Engineer: The target is a Trm112 family protein from a Nitrosopumilales archaeon.

Target sequence: MRRSMLDILACPIDKYYPLELIEIDTAEDKIIKENVIKEGILFCSQCSRFYPIIEEIPVMLPDELRDKEKDIQFLQKWQEKIPSKIIKNGNPWHL

Starting minibinder: QSLKEVIADQKRAFLEAAGDEEAADEMAETFSSLVDPAESRPLSEEDRELLTELIKENFAIAAKLLKEKNQ

Co-folded model of the target and the binder:
């Protein structure tokens, strides 16, 4: 995901803008000569929902269509880099 | 093609693939909420392509999850 995407994305659940970006893993894109977010989180401060960025793709699904097991594994994998407000109190689930 | 038209096309394809009208409606509403700021102002072609890809990838992820649940 490019950082400029923050300018155009709202929370898919409550329309809150802007979302907060948590960068976990970044890499240089050889074509655009810029860093892109490979792994990270988009966070809505209004509803406390987190949206994982996986392999550069923000996964921004409604709660009923989310995979709880994969989301928990994502939080466990990156726990040391994720703020406690997300790890302990994030929606729809947390550690 | 407008982002709203992309969402409508993805909803139709999702319904054909997954057969779940409630899920298709929910996906379409979710991504309409996400793109509302982008539809109210000019977008670069690059930004429009990025949002189009994001919408398509998320509909594909959701369809895969529903197929796995129905097996």
């Amino acid at each position: 995901m490019r950082r400029s995407m923050l300018d155009i994305l709202a929370c898919p659940i409550d329309k809150y803008y802007p979302l907060e970006l948590i960068e976990i893993d970044t890499a240089e894109d050889k074509i655009i000569k810029e860093n892109v977010i490979k792994e990270g989180i988009l966070f809505c401060s209004q509803c406390s929902r987190f949206y994982p960025i996986i392999e550069e793709i923000p996964v921004m699904l409604p709660d009923e269509l989310r995979d709880k097991e994969k989301d928990i594994q994502f939080l466990q994998k990156w726990q040391e880099k994720i703020p406690s407000k997300i790890i302990k109190n994030g929606n729809p689930w947390h550690l | 093609q407008s982002l709203k038209e992309v969402i409508a096309d993805q909803k139709r394809a999702f319904l054909e693939a997954a057969g779940d009208e409630e899920a298709a409606d929910e996906m379409a509403e979710t991504f309409s909420s996400l793109v509302d700021p982008a539809e109210s102002r000019p977008l670069s072609e690059e930004d429009r392509e990025l949002l189009t890809e994001l919408i398509k990838e998320n509909f594909a992820i959701a369809a895969k999850l529903l197929k796995e649940k129905n097996q």

Analyst: All structures and binding outcomes here are computed predictions, not laboratory measurements.

Engineer: The first step is A62F in the binder's helix 3, where alanine only grazes target L61. Tell me plainly whether it helps or harms predicted binding.

Analyst: It harms it. The phenylalanine reaches target L61 and L65, but binder A23, M27 and N58 lose their packing against target L65, P62 and L61, respectively. The ring probably crowds its neighbours away.

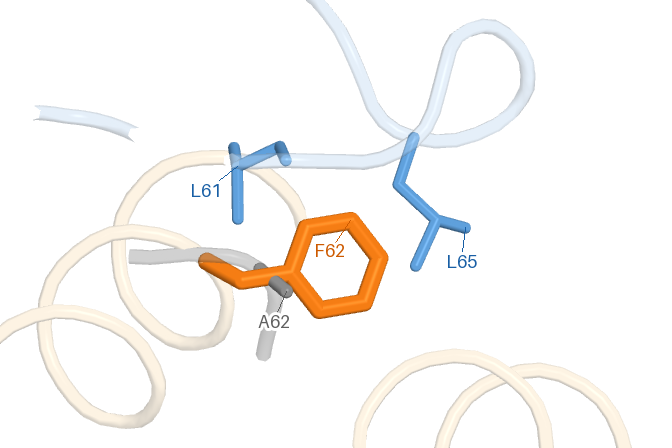
A62F beside target L61 and L65, with the old side chain gray, the new one orange and target residues blue. The close-ups each come from a single predicted structure, whose polar contacts are dashed; the description keeps to bonds found in a majority of the models.

Engineer: Binder E46, in helix 3, forms a salt bridge with target R2. Is E46Y predicted to make the binder bind better?

Analyst: No, predicted binding is far worse, and the variant cannot be placed reliably on the target. Tyrosine lacks the negative charge that pairs with arginine, so losing the bridge is a plausible cause.

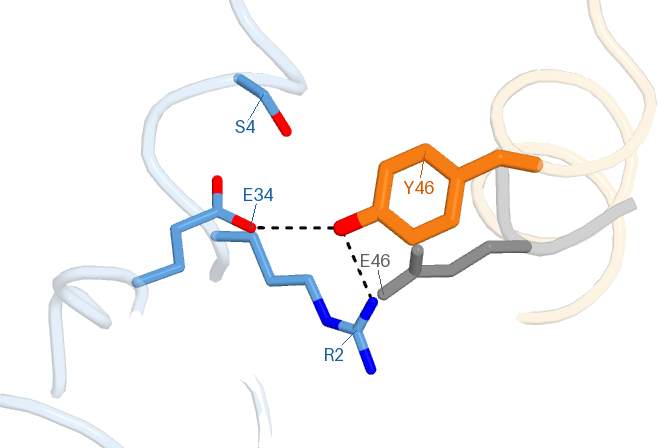
E46Y with target R2, S4 and E34.

Engineer: Binder E57, also in helix 3, lies against target I57. Is weaker binding predicted for E57S?

Analyst: No, comparable binding is predicted. Serine still touches that isoleucine, suggesting the contact needs neither glutamate's length nor its charge. The starting design remains the parent sequence, the best so far.

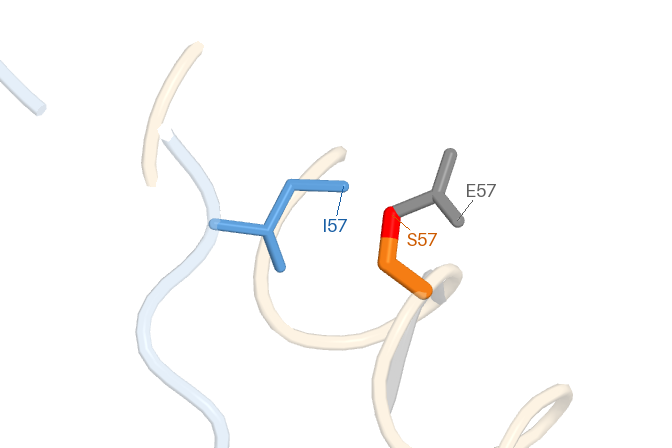
E57S next to target I57.

Engineer: Back at binder A62 and its faint contact with target L61, does A62I help or harm?

Analyst: It harms predicted binding greatly. Isoleucine meets target L61 and L65, while binder A23 and L66 both come away from target L65. As with phenylalanine, the extra bulk seems to cost more than its own contacts repay.

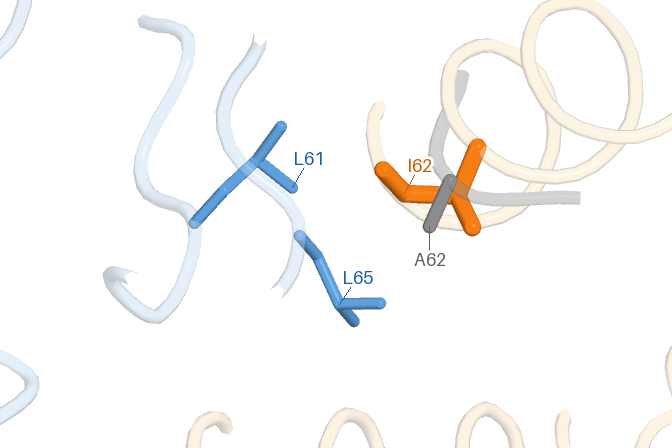
A62I with target L61 and L65.

Engineer: Binder L65, in helix 3, rests against target D67. Does L65K improve modelled binding?

Analyst: No, modelled binding stays about the same. Lysine lies along target L65, R66 and D67 and hydrogen-bonds to the R66 backbone, while binder E26 loses its packing with target E64. The added contacts bring no clear gain, and the substitution is not kept.

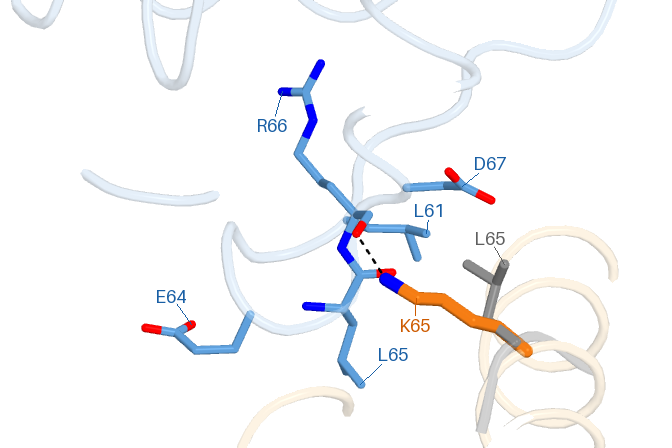
Binder L65K among target L61, E64, L65, R66 and D67.

Engineer: In helix 2, binder E26 touches target P62 and E64, close to the latter's negative charge. Would one expect E26L to bind less well than the parent sequence?

Analyst: No, one would expect better binding. Leucine keeps both contacts, and binder L34 gains a backbone-to-backbone hydrogen bond with target A10. The likely benefit is removing repulsion between two acids while preserving the packing. E26L is carried forward.

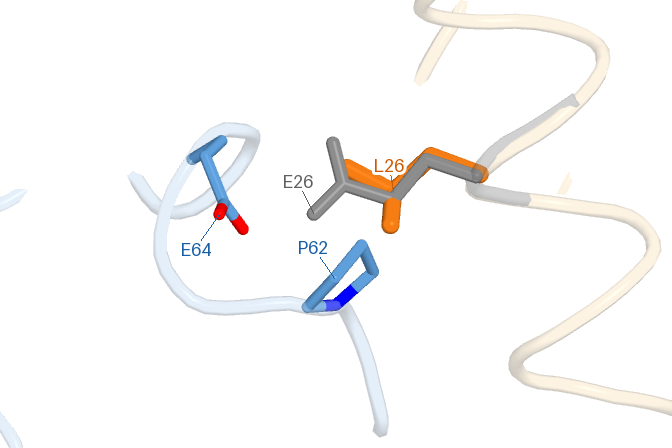
E26L beside target P62 and E64.

Engineer: One turn along, binder T30 contacts target P12 and P62. Tell me whether T30A helps or harms.

Analyst: It helps, by prediction. Alanine keeps only the P62 contact. Binder L26 leaves target P62, and binder L65 reaches target K70. A small nonpolar side chain may suit these prolines, and alanine also favors a helix more than threonine does. The parent sequence is now E26L/T30A.

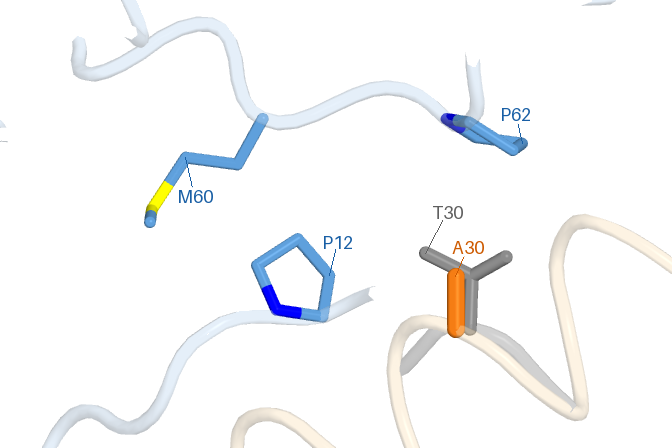
T30A with target P12, M60 and P62.

Engineer: Binder K69, late in helix 3, hydrogen-bonds to the backbone of target R66. Is K69P expected to bind better?

Analyst: No, it is predicted to bind worse. Proline makes no lasting contact with the target, binder L54 loses target M5, and binder L65 loses target K70. Proline cannot donate that hydrogen bond and may also distort the helix end.

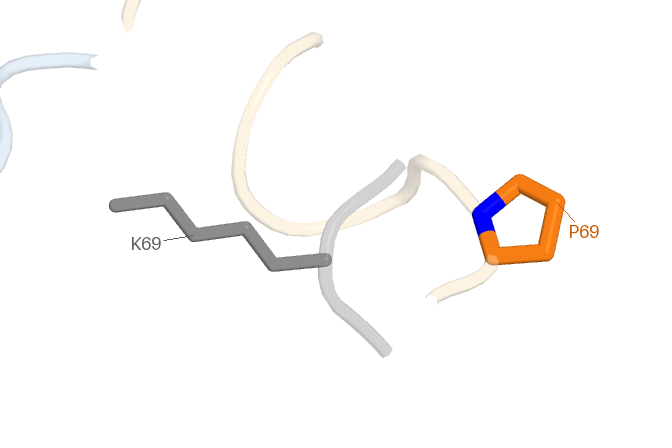
K69P, with the old binder laid onto the new pose and no target residue near enough to draw.

Engineer: Binder E22, in helix 2, has no consistent partner on the target. Is weaker binding predicted with E22R?

Analyst: No, similar binding is expected. Arginine forms a salt bridge with target E64, but at the rim of an interface, competition from water may leave such a pair worth little. The parent sequence stands.

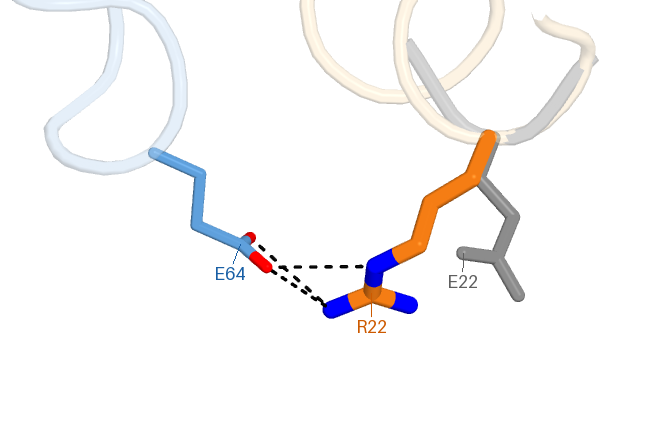
E22R and target E64.

Engineer: Binder D47, in helix 3, sits against target I8. Is D47E a help or a harm?

Analyst: Neither, really, in the predictions. Glutamate keeps the charge and the I8 contact, which probably explains the tolerance, although binder R41 loses its hydrogen bond to the target D7 backbone. This variant is not adopted.

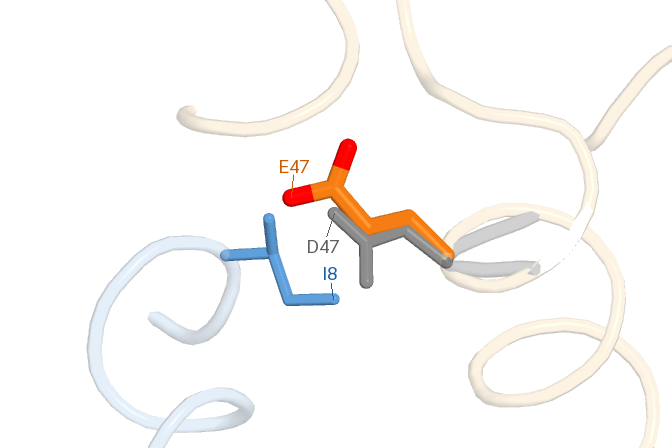
D47E next to target I8.

Engineer: Does K69R, replacing the lysine that bonds to the target R66 backbone, strengthen computed binding?

Analyst: No, computed binding is about level, so lysine stays. Arginine hydrogen-bonds to the backbones of target E64 and R66. Binder P37 gains target L9, while binder L65 loses target K70. Either long hydrogen-bond donor appears adequate here.

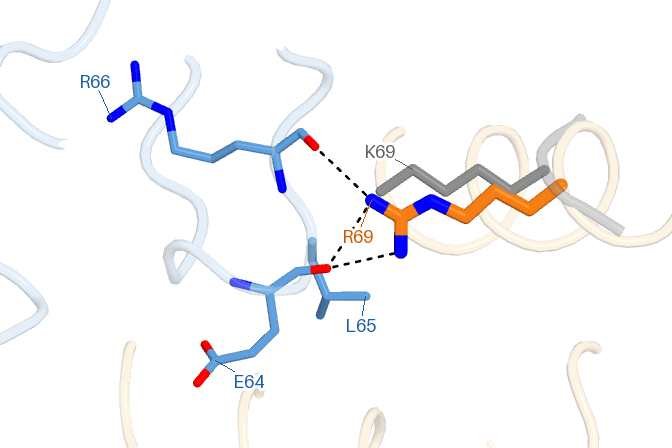
K69R with target E64, L65 and R66.

Engineer: Next is L26Y/P37K/L43Y. Binder L26 touches target E64, binder P37 in helix 2 meets target A10 and Y17, and binder L43 in a loop just brushes target I8. Is weaker binding expected?

Analyst: Yes, much weaker binding is predicted. Binder Y26 contacts target P62 and E64, K37 keeps proline's partners, and Y43 has no stable target contact. Binder R41 gains target Y17, but binder S33 loses target P12, and the backbone bond from binder L34 to target A10 disappears. No single substitution can be blamed.

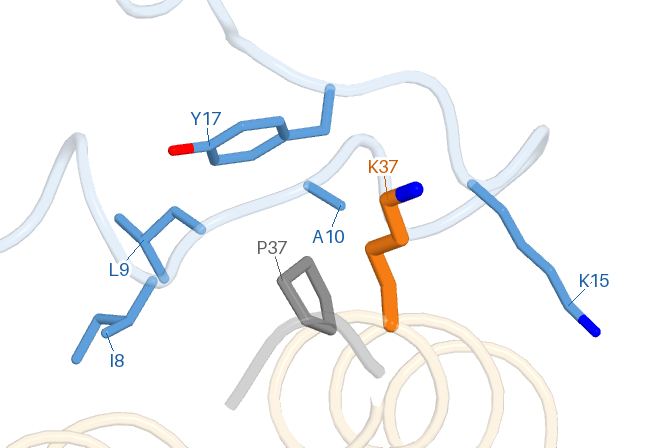
P37K among target I8, L9, A10, K15 and Y17.

Engineer: Consider M27I/N58W/L65N. Binder M27, in helix 2, nestles against target L61, P62 and L65. Binder N58, in helix 3, hydrogen-bonds to the backbones of target P58 and M60 and touches L61. Binder L65 contacts target D67 and K70. Does the combination help or harm?

Analyst: It harms predicted binding severely. I27 retains only target L65. W58 keeps the bond to target P58 but merely leans on M60, and N65 bonds to the target L65 backbone. Nearby contacts rearrange, with binder F31 moving from target M60 to L61. Losing methionine's flexible packing and asparagine's bond to M60 could both matter, but the effects are not separated.

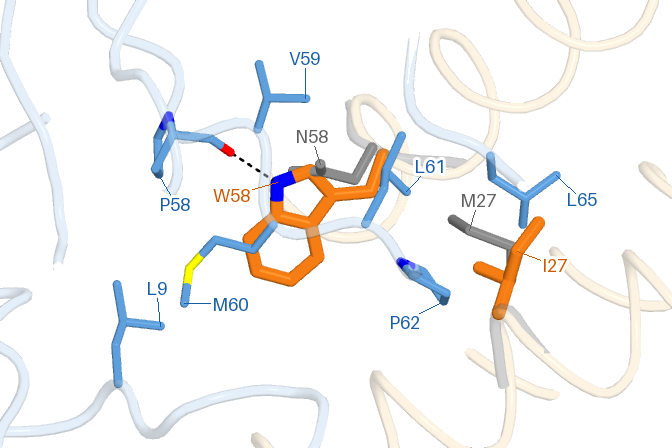
N58W and M27I with target L9, P58, V59, M60, L61, P62 and L65.

Engineer: Now P37V/D47E/L50E. Binder P37 touches target A10 and Y17, while in helix 3, binder D47 touches target I8 and binder L50 touches target M5. Is this expected to bind better?

Analyst: Yes, predicted binding goes up. V37 adds target K15 to proline's partners, E47 keeps target I8, and E50 keeps target M5 while forming a salt bridge with R2. Binder D36 gains a bridge to target K15, and binder L54 reaches target M60. Binder S33 and L34 lose target P12, and L34 loses its bond to target A10. Since D47E alone changes little, the gain plausibly comes from valine's packing, the extra acid beside R2, or both. All three substitutions enter the parent sequence.

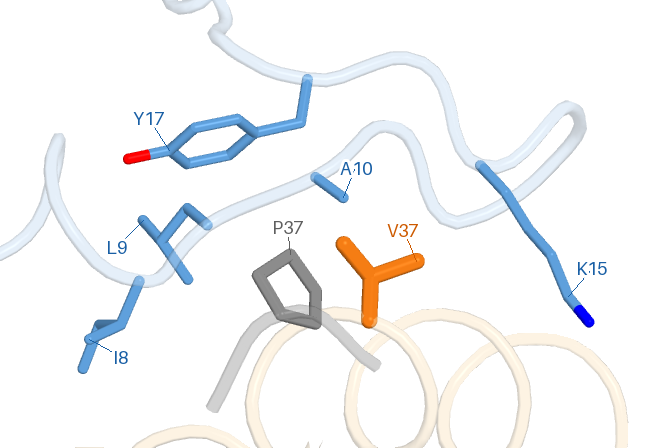
P37V among target I8, L9, A10, K15 and Y17.

Engineer: Binder N58 still bonds to the target backbone at P58 and M60 and touches L61. Would N58R be expected to bind less well?

Analyst: Yes, far weaker binding is predicted, and no dependable bound arrangement emerges. Asparagine's compact amide can both donate and accept hydrogen bonds. Arginine's side chain is longer and only donates, so it probably cannot match that stretch of backbone.

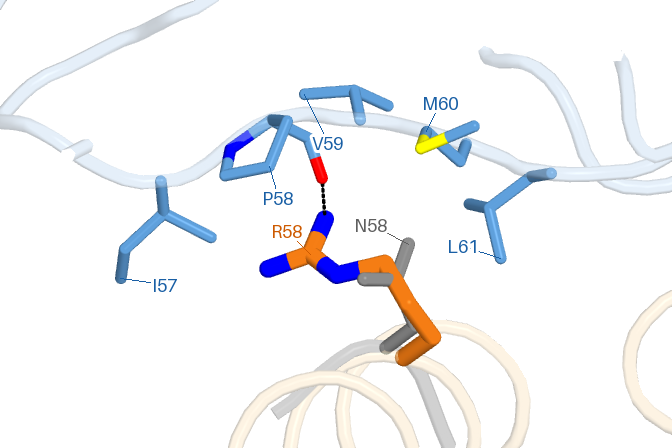
N58R beside target I57, P58, V59, M60 and L61.

Engineer: E57K reverses the charge of the binder residue lying on target I57. Plainly, does it help or harm?

Analyst: Neither, according to the prediction. Lysine makes the same contact, which again suggests charge matters little here. Glutamate stays.

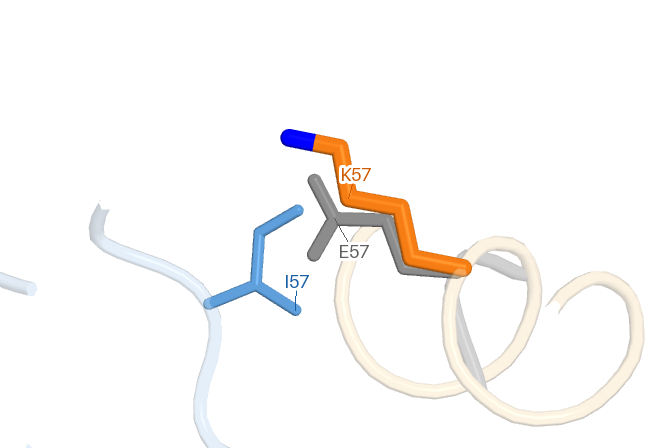
E57K next to target I57.

Engineer: Take S33G/L54V/N58R. Binder S33, in helix 2, touches target K15. Binder L54, in helix 3, covers target M5, P58 and M60, and N58 has its bonds to the target backbone. Is predicted binding any better?

Analyst: No, it is computed to be far worse, with a placement too uncertain to read contacts from. N58R alone is similarly damaging and may be explanation enough, so this step says little about the glycine or valine.

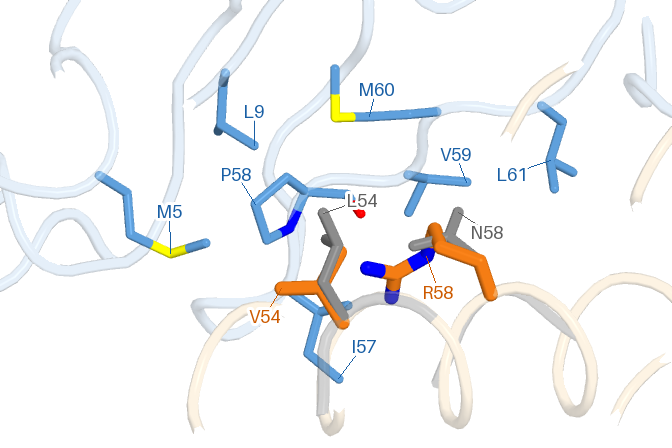
N58R and L54V laid onto the earlier design's pose, with target M5, L9 and I57 through L61.

Engineer: Binder L51, in helix 3, presses against target I8. Would one expect L51I to weaken binding?

Analyst: No, comparable binding is expected. Isoleucine holds the same contact, so either hydrophobic shape seems to serve. The parent sequence keeps leucine.

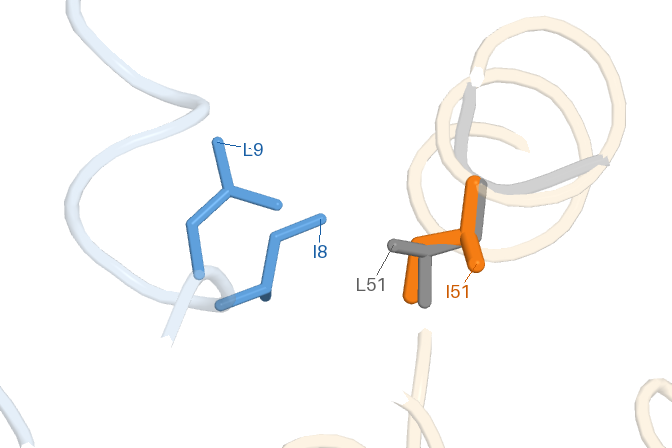
L51I with target I8 and L9.

Engineer: E57A trims the binder's glutamate on target I57 to a methyl group. Does that help or harm?

Analyst: Neither, really, as modelled. Alanine still touches target I57, though binder L54 loses target M5. Together with serine and lysine, this points to a permissive position. The substitution is not carried forward.

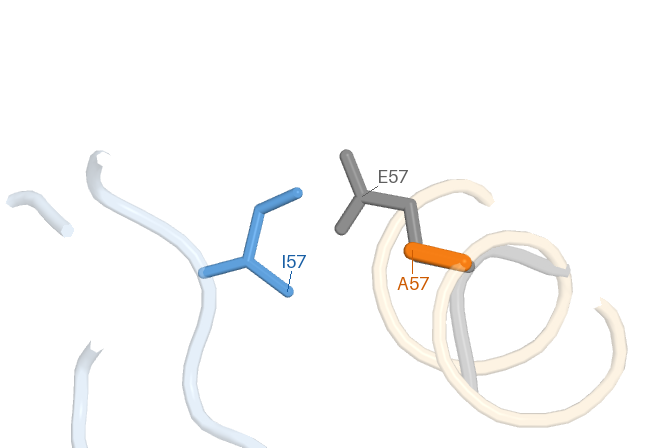
E57A next to target I57.

Engineer: Which design comes out best overall?

Analyst: The one carrying E26L/T30A/P37V/D47E/L50E. It is predicted to bind far better than the starting design, and its interface is modelled with confidence.

Final sequence: QSLKEVIADQKRAFLEAAGDEEAADLMAEAFSSLVDVAESRPLSEEEREELTELIKENFAIAAKLLKEKNQ

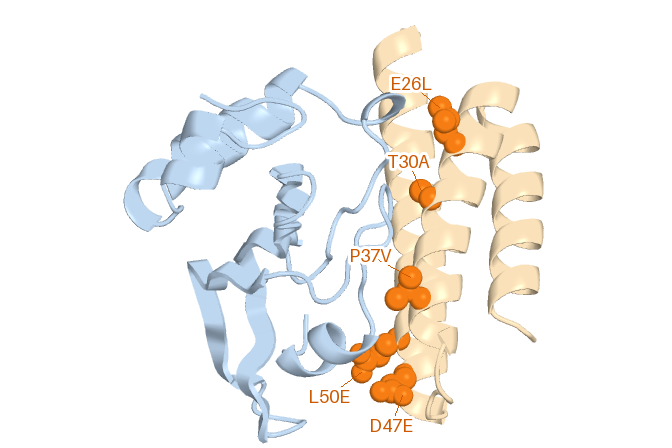
The whole final complex, with the target pale blue, the binder pale orange and side chains that differ from the start as orange spheres.

Engineer: What does this target want from a binder?

Analyst: The predictions favor two helices laying hydrophobic side chains over its nonpolar surface. From binder helix 2, M27, F31 and L34 cover target L9, M60, L61, P62 and L65. From helix 3, L51, L54 and I61 cover target M5, I8, P58, V59 and M60. Most of these are not varied alone, so their importance is inferred from their contacts.

The favored polar anchors are asparagine at binder 58, bonded to the target backbone, and glutamate at binder 46, paired with target R2. Predicted binding also improves with leucine replacing the acid at binder 26, beside target E64, and with a small alanine at binder 30, against target P62. Valine at binder 37 and glutamate at 50 are favored as part of a combination. Binder 57 accepts varied side chains, and the extra polar contacts from binder 22, 65 and 69 add little.

The predictions argue against bulk at binder 62, proline at 69, tyrosine in place of the acid at 46, and a long side chain such as arginine in place of the compact amide at 58.